Nanobody design review for a CopG family ribbon-helix-helix protein

Target, from Actinomycetota: MAGSKQFSVRVATPVFAALERRAREAGESRTALVERYIDEGLRLDAHPRIWFREAGAARRPAILGTRLDVWQVIETIRQNNNSVVEAAEYLEVPLGHVEACVGYYVEYKDEIDEWTAREQEAAEQAETAWRRSHELFA

Starting nanobody (VHH): QVQLQESGGGLVQPGGSLRLSCAASGDISTIKALGWYRQSPGKQRELVATIFSDGLIFHVYSVKGRFTISRENAKNAWYLQMNSLKPEDTGVYYCHALDSDRGHSWGQGTQVTVSS

Predicted structure:
């Protein structure tokens, strides 16, 4: 992994003020917020059918204009015979959007796989808690 | 960080075939995704086909049934067999690899031109 590189930019005063206010409201350092904006902006340029939505402490990639996450689309492809066409039919989204998720996944596979694992673990814990609740009251 | 070299591009007539090859500078068994992209004049580079480490193979719908990606771990190489070529397939084709430790790597590109 390459390290980091420092550079300087000049921004308009109202933009800087908005950045400072947003950082205070979010409890983030200004530097962290700028780094995230740059990273997400570049990803959106490369993957224009993807957007980042809030999900607790982290932001997750999803099909633009929806709450359908990239990790869910990839899992749906696997569950539908590894077929992008069948996944698009099942999810009721355009084929091109499903293909955009594959393109994003190629580039950010580790991040998406982490989302998949995290969500699968959360679902397993919720199911276990539900069963224990029913055992206590059965 | 993985060095990649494409070969096999050229000029063909519509309906013809080409086979692209990508040679990697090292063992590809640890690669999480490998594949091919293409860039047509005036357009962004687009994914054509990829093989993921868990066995998922993807071809973009416009080439499905005509192009076939394959890999050969013993030779540290992967291929794109391109059949039934159309003028809209014209572009620069790039091989790509994502390695768990070495990140993303790209070849220099090979020109494919389909014209009568």
């Amino acid at each position: 992994m390459a390290g980091s590189k420092q550079f300087s930019v000049r921004v308009a005063t109202p933009v800087f003020a908005a950045l400072e206010r947003r950082a205070r409201e979010a409890g983030e350092s200004r530097t962290a917020l700028v780094e995230r904006y740059i990273d997400e902006g570049l990803r959106l340029d490369a993957h224009p059918r993807i957007w980042f939505r809030e999900a607790g402490a982290a932001r997750r990639p999803a099909i633009l204009g929806t709450r359908l996450d990239v990790w869910q689309v990839i899992e749906t492809i696997r569950q539908n015979n590894n077929s992008v066409v069948e996944a698009a039919e099942y999810l009721e989204v355009p084929l091109g959007h499903v293909e955009a998720c594959v393109g994003y996944y190629v580039e950010y596979k580790d991040e998406i796989d982490e989302w998949t694992a995290r969500e699968q673990e959360a679902a397993e814990q919720a199911e276990t808690a539900w069963r224990r609740s029913h055992e206590l009251f059965a | 960080q993985v060095q990649l070299q494409e070969s096999g591009g050229g000029l063909v007539q519509p309906g013809g075939s080409l086979r692209l090859s990508c040679a990697a500078s090292g063992d590809i068994s640890t690669i999480k995704a490998l594949g091919w992209y293409r860039q047509s004049p005036g357009k962004q580079r687009e994914l054509v086909a990829t093989i993921f480490s868990d066995g998922l193979i993807f071809h973009v719908y416009s080439v499905k049934g005509r192009f076939t990606i394959s890999r050969e771990n013993a030779k540290n190489a992967w291929y794109l067999q391109m059949n039934s070529l159309k003028p809209e397939d014209t572009g620069v084709y790039y091989c790509h690899a994502l390695d768990s430790d070495r990140g993303h790597s790209w070849g220099q590109g090979t020109q494919v031109t389909v014209s009568s």

The site is largely helical, with a hydrophobic patch at target Val102, Tyr105 and Val106 beside the charged Glu107, Lys109 and Asp110. In the starting binder's CDR2, Phe52 covers that patch, Phe58 lies against target Val84, Glu99 and Val102, Leu56 meets target Asn82, and Asp54 forms a salt bridge with target Arg78.

All structures are computed, and every effect on binding is a prediction drawn from the modelled interface, not a measurement. Each trial edits the template, meaning the best design so far. Numbering is sequential along each chain and follows no antibody scheme.

Trial 1 makes Leu98Lys in CDR3, and its predicted effect is to strengthen binding. The leucine only grazes target Val106 and Lys109, whereas the lysine lies against target Glu107. Binder His104 also moves its hydrogen bond from that glutamate's backbone to its side chain. A longer, positive residue plausibly suits this acidic neighbour, though no salt bridge appears. The edit is carried forward.

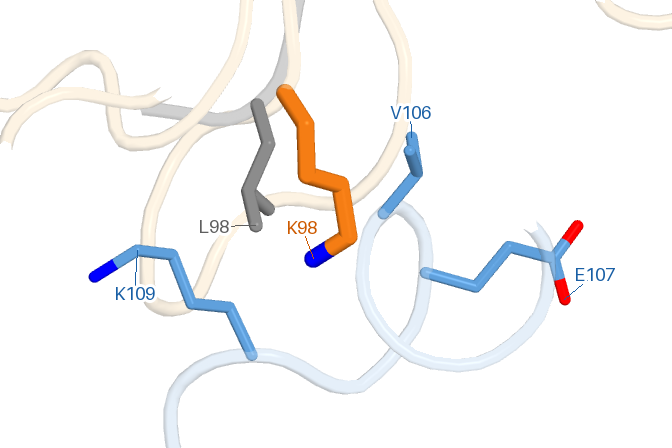
Leu98Lys, with the old side chain in gray, the new one in orange, and target Val106, Glu107 and Lys109 in blue. Dashes in these pictures mark polar contacts in a single prediction; only those that persist from model to model count as bonds in the text.

Trial 2 sets Thr50Met in CDR2 against the template, and the computed outcome is negative for binding. Both side chains rest on target Val106, so the extra length finds no new partner. Binder Asp54 and Asp101 come close to target Asp113 and Glu111, respectively, which may add repulsion. Thr50 stays.

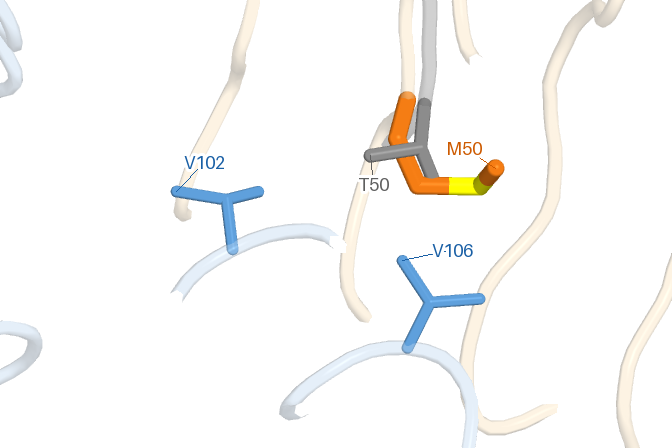
Thr50Met with target Val102 and Val106.

In trial 3, Ala33Ser and Lys98Leu render the binder less potent in predicted binding. In CDR1, the alanine's contact with target Val106 dwindles with the more polar serine. Leu98 gives up target Glu107, as does the hydrogen bond from binder His104. Undoing trial 1 could explain the loss, so the serine's share is unknown. Neither edit is kept.

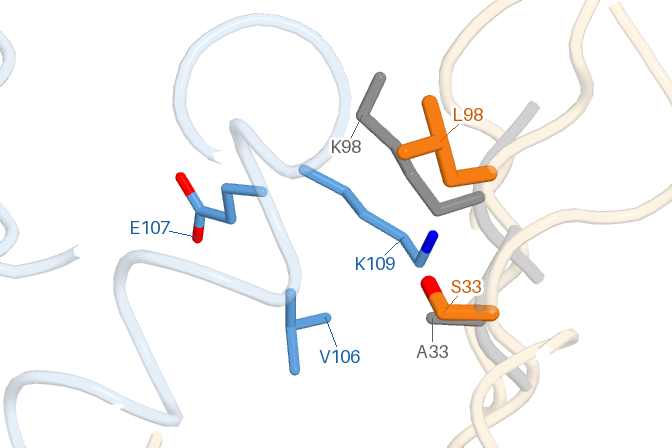
Lys98Leu and Ala33Ser with target Val106, Glu107 and Lys109.

Trial 4 combines Ala33Lys, His96Phe and Asp101Asn, which are predicted to weaken binding greatly. In the template, binder Ala33 sits against target Val106, His96 brushes it, and Asp101 has no steady partner. The variant cannot be placed reliably, so crowding around that valine is only a guess. The template stands.

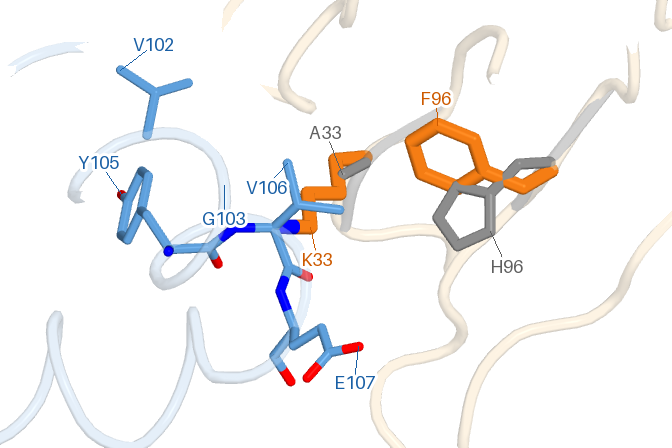
Ala33Lys and His96Phe laid onto the earlier pose, near target Val102, Tyr105, Val106 and Glu107.

Trial 5 compares Phe52Leu plus Leu56Phe with the template, and the computed outcome is negative. Leu52 keeps target Tyr105 and Lys109 but loses Val102 and Val106, while Phe56 adds target Ile77 to the existing Asn82 contact. Thinner coverage of the hydrophobic patch may outweigh the gains, which include a salt bridge from binder Lys98 to target Asp110. The pair is dropped.

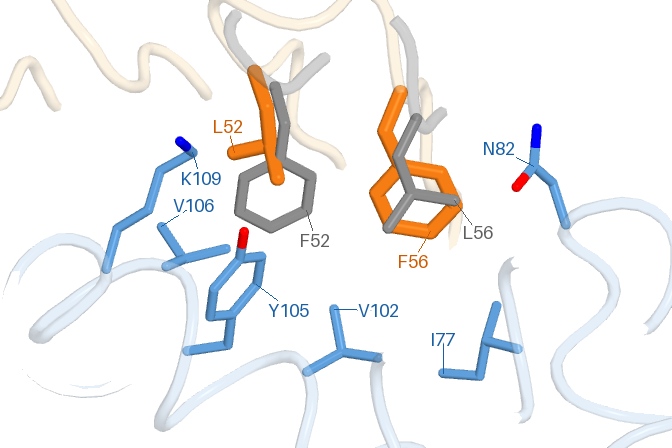
Phe52Leu and Leu56Phe with target Ile77, Asn82, Val102, Tyr105, Val106 and Lys109.

In trial 6, Ala33Val, Leu56Phe and Phe58Ile render the binder more potent in predicted binding, and the pose shifts. Where Leu56 meets only target Asn82, Phe56 settles among target Ile74, Arg78, Asn82 and Tyr105. Ile58 leaves target Val84 and Glu99, keeps Val102 and gains Ile77. Val33 only skims target Val106.

Binder Ile57 gains a backbone hydrogen bond to target Asn82, while Phe52 loses target Val102, and Asp54 parts from target Arg78 and in this pose pairs with target Lys109. The smaller residue at 58 may let the ring at 56 seat more fully, but no edit is isolated. All three enter the template.

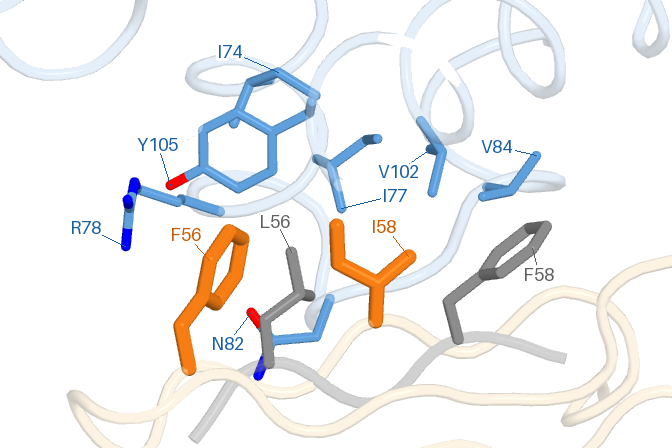
Phe58Ile and Leu56Phe with target Ile74, Ile77, Arg78, Asn82, Val84, Val102 and Tyr105.

Trial 7 makes Phe52His, Lys98Asn and Arg102Trp, and their predicted effect is to weaken binding. His52 keeps target Tyr105 and hydrogen bonds to Lys109, but loses Val106. Asn98 trades packing for hydrogen bonds to the backbone of target Val106 and Glu107, and Trp102 forfeits the arginine's hydrogen bond to target Tyr108. The new polar contacts apparently fail to repay these losses. None of the edits is kept.

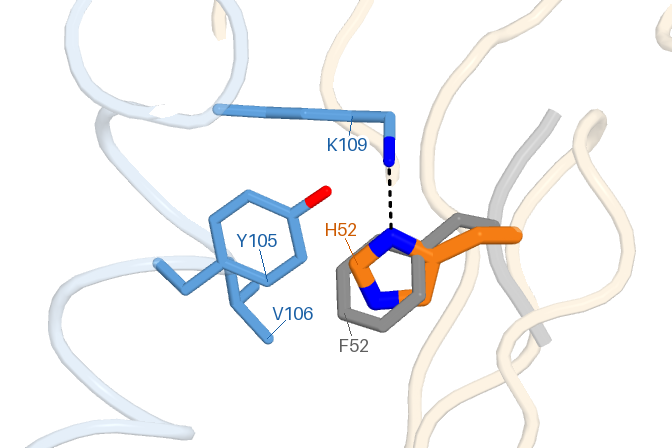
Phe52His with target Tyr105, Val106 and Lys109.

Trial 8 sets Val33Tyr against the template, and the computed outcome is strongly negative for binding. Tyrosine makes fuller contact with target Val106, while binder Val63 loses target Val85. These changes hardly explain so large a drop, though the ring may be too bulky here. Val33 stays.

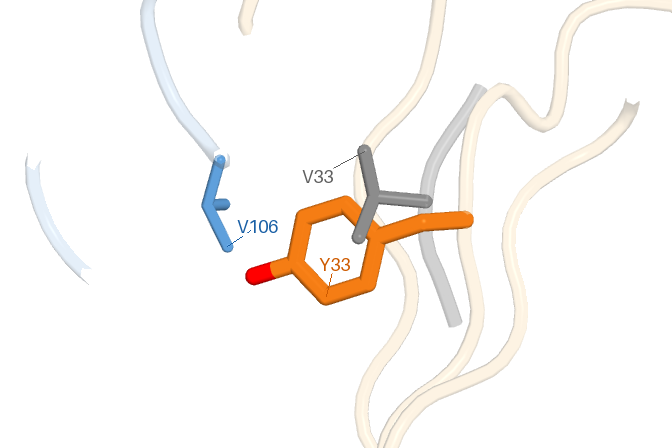
Val33Tyr with target Val106.

In trial 9, Phe56Ile and His59Trp render the binder far less potent in predicted binding. The edits remove the ring lodged between target Ile74 and Tyr105 and enlarge a residue whose backbone pairs with that of target Asn82 and Val84. Either could unsettle CDR2, but no dependable pose emerges to show how. Both are discarded.

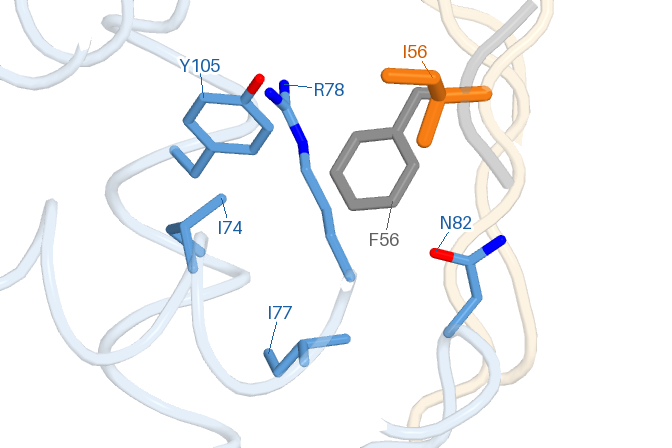
Phe56Ile with target Ile74, Ile77, Arg78, Asn82 and Tyr105.

Trial 10 makes Phe56Leu, Ile58Phe and His104Lys, which are expected to weaken binding. The pose shifts and the starting CDR2 contacts return, with Leu56 reaching only target Asn82 and Phe58 on target Val84, Glu99 and Val102. Lys104 turns a hydrogen bond to target Glu107 into a salt bridge, seemingly too little to compensate. The template is unchanged.

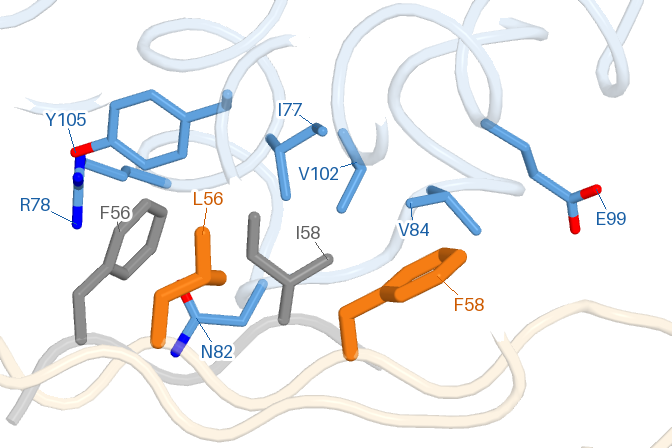
Phe56Leu and Ile58Phe with target Ile77, Arg78, Asn82, Val84, Glu99, Val102 and Tyr105.

Trial 11 compares Phe56Ser plus Lys98Arg with the template, and the computed result is negative for binding. Serine abandons the ring's contacts and merely brushes target Lys109. Arginine keeps the lysine's contacts with target Val106 and Glu107 and adds a hydrogen bond to the valine's backbone. The missing ring is the likelier cause, although the trial does not isolate it. Neither edit is kept.

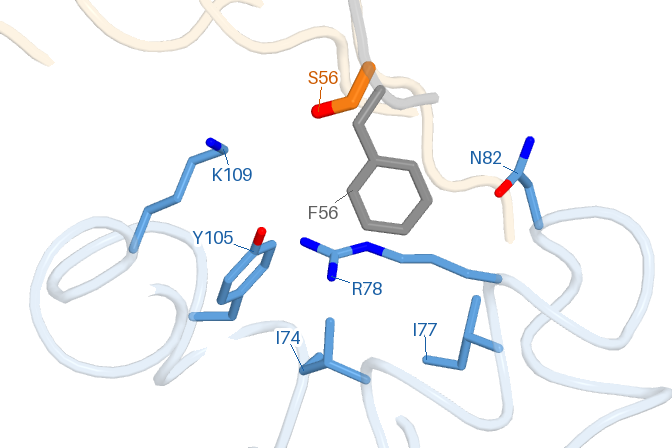
Phe56Ser with target Ile74, Ile77, Arg78, Asn82, Tyr105 and Lys109.

In trial 12, Phe52Asn and Asp54Ser leave the binder much less potent in predicted binding. They remove both the ring covering target Tyr105, Val106 and Lys109 and the charge that pairs with that lysine. Either loss could matter, and the variant's placement is too uncertain to read new contacts. The template stands.

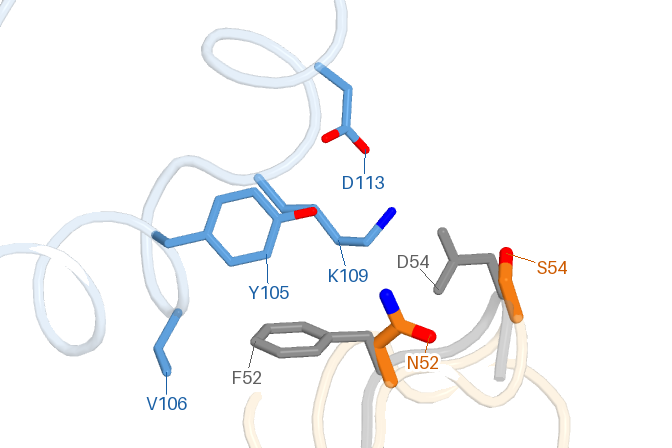
Phe52Asn and Asp54Ser laid onto the earlier pose, with target Lys109 and Asp113.

Trial 13 makes Ile57Leu, and its predicted effect is to leave binding about as it is. The backbone hydrogen bond to target Asn82 gives way to a glancing contact, suggesting that this bond contributes little by itself. Ile57 stays.

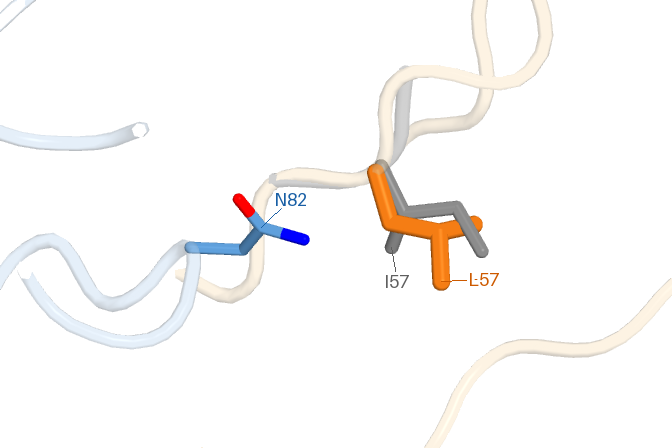
Ile57Leu with target Asn82.

Trial 14 sets Asp54Leu against the template, and the computed outcome is strongly negative for binding. The aspartate pairs with target Lys109 while lying near the like charge of target Asp113. Leucine can offer neither attraction nor repulsion, and no reliable pose results. The salt bridge, or at least a polar residue here, appears to be worth more than the repulsion costs. Asp54 stays.

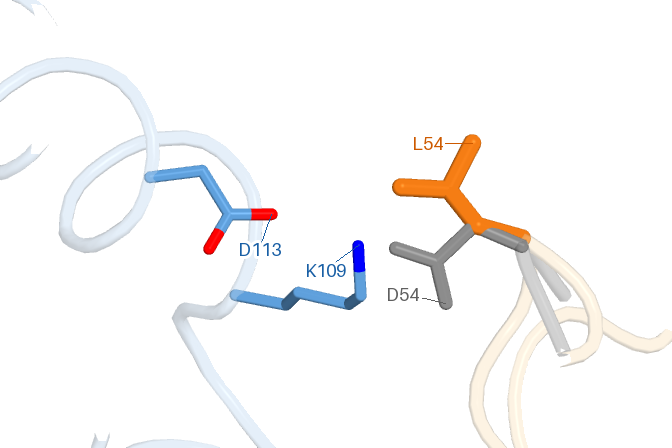
Asp54Leu laid onto the earlier pose, with target Lys109 and Asp113.

In trial 15, Phe56Tyr renders the binder less potent in modelled binding. The ring retains target Arg78, Asn82 and Tyr105 and gains a hydrogen bond to Asn82, but loses target Ile74. Binder Ile57 also loses its backbone hydrogen bond. Accommodating the hydroxyl may draw the ring away from its nonpolar partner. Phe56 stays.

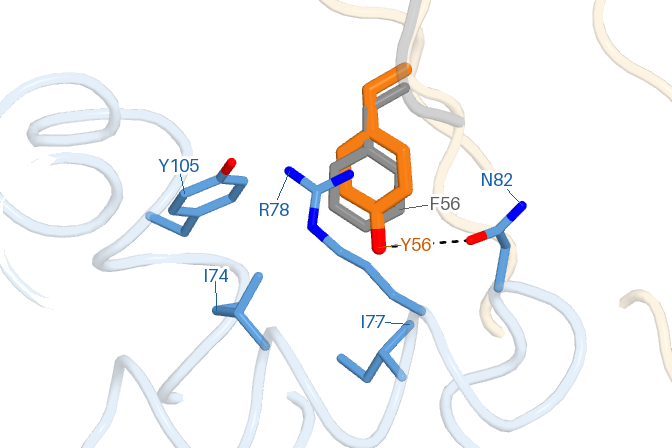
Phe56Tyr with target Ile74, Ile77, Arg78, Asn82 and Tyr105.

Trial 16 makes Ile58Phe and Arg102Asn, which are predicted to weaken binding sharply. Phe58 exchanges target Ile77 for Val84 and Glu99, the pose shifts, and binder Asp54 switches from target Lys109 to Arg78. The shorter Asn102 loses the hydrogen bond to target Tyr108. Both changes may contribute, and neither is kept.

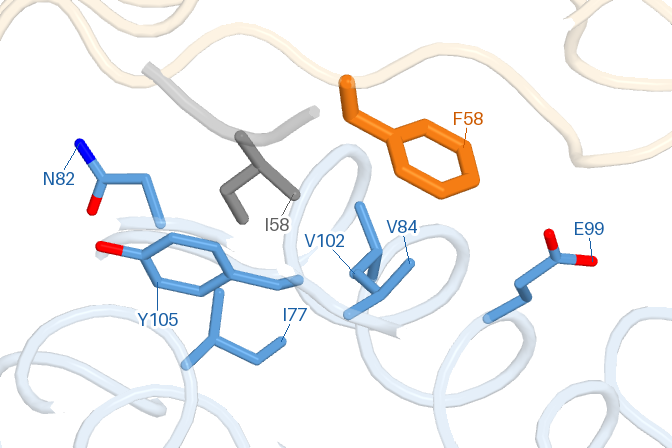
Ile58Phe with target Ile77, Asn82, Val84, Glu99, Val102 and Tyr105.

Trial 17 compares Ile58Phe plus Lys98Leu with the template, and the computed outcome is negative. Phe58 again leaves target Ile77, and binder Asp54 loses its bridge to target Lys109. Leu98 meets that lysine instead of target Val106 and Glu107. Every return of Phe58 comes with a shifted pose, suggesting that this position steers docking, though it is never edited alone. The template stands.

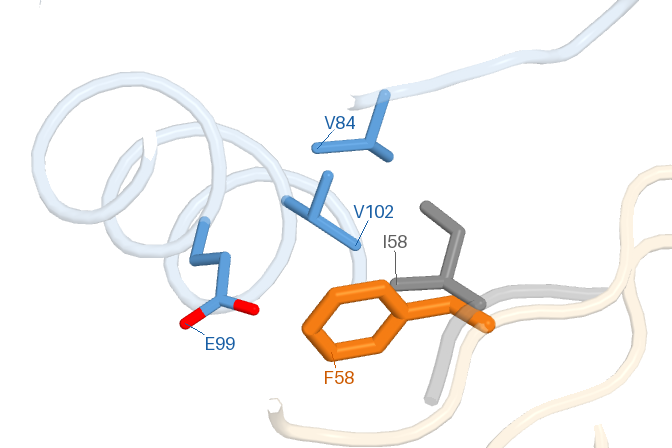
Ile58Phe, with the old binder laid onto the new pose, beside target Val84, Glu99 and Val102.

In trial 18, Lys98Phe and Gly103Arg render the binder more potent in predicted binding. Phe98 lies against target Val106 and Glu107 as the lysine does, so a positive charge seems unnecessary at this position. Arg103 has no steady partner, but binder Arg102 gains a salt bridge to target Glu107 and a hydrogen bond to its backbone. Binder His59 gains contact with target Asn82, while Val60 and Val63 of the binder lose contacts. The edits may reshape CDR3 favorably, though their shares cannot be separated. Both are carried forward.

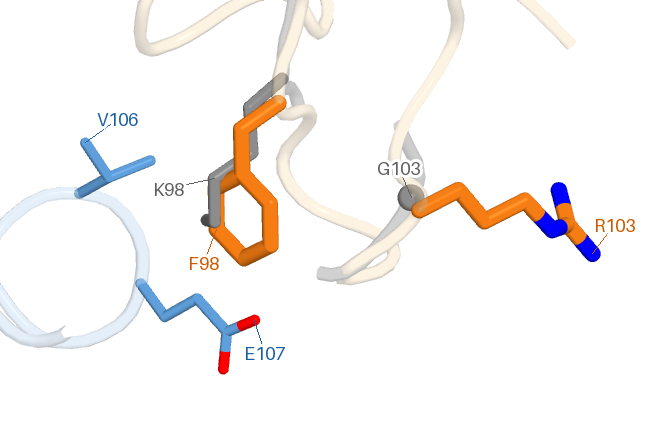
Lys98Phe and Gly103Arg with target Val106 and Glu107.

The best design overall comes from trial 18 and differs from the start by Ala33Val, Leu56Phe, Phe58Ile, Leu98Phe and Gly103Arg. Its interface is confidently modelled, and it is predicted to bind far better than the starting nanobody.

Final sequence: QVQLQESGGGLVQPGGSLRLSCAASGDISTIKVLGWYRQSPGKQRELVATIFSDGFIIHVYSVKGRFTISRENAKNAWYLQMNSLKPEDTGVYYCHAFDSDRRHSWGQGTQVTVSS

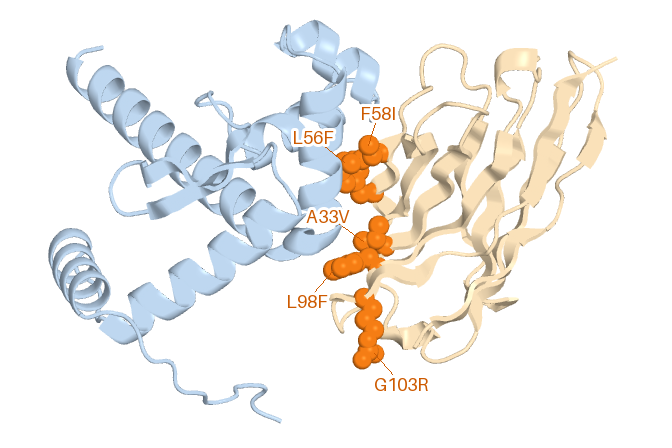
The final complex, with the target in pale blue, the binder in pale orange, and side chains that differ from the start as orange spheres.

The predictions favor an interface carried mainly by the binder's CDR2. It suits phenylalanine at 52, over target Tyr105, Val106 and Lys109, and phenylalanine at 56, among target Ile74, Arg78, Asn82 and Tyr105. Alongside these go isoleucine at 58, against target Ile77 and Val102, and aspartate at 54, paired with target Lys109. The backbone of binder His59 bonds to target Asn82 and Val84.

In CDR3, the favored designs have a side chain at 98 that reaches target Glu107, such as lysine or, together with Arg103, phenylalanine. Binder Arg102 and His104 supply polar contacts to the same glutamate, and Arg102 also engages target Tyr108. In CDR1, a small nonpolar residue at 33 suits target Val106.

The predictions disfavor methionine at binder position 50, tyrosine at 33 or 56, and leucine at 54. On the weaker evidence of combined edits, they also argue against smaller or more polar side chains at 52 and 56, phenylalanine at 58, and giving up Arg102.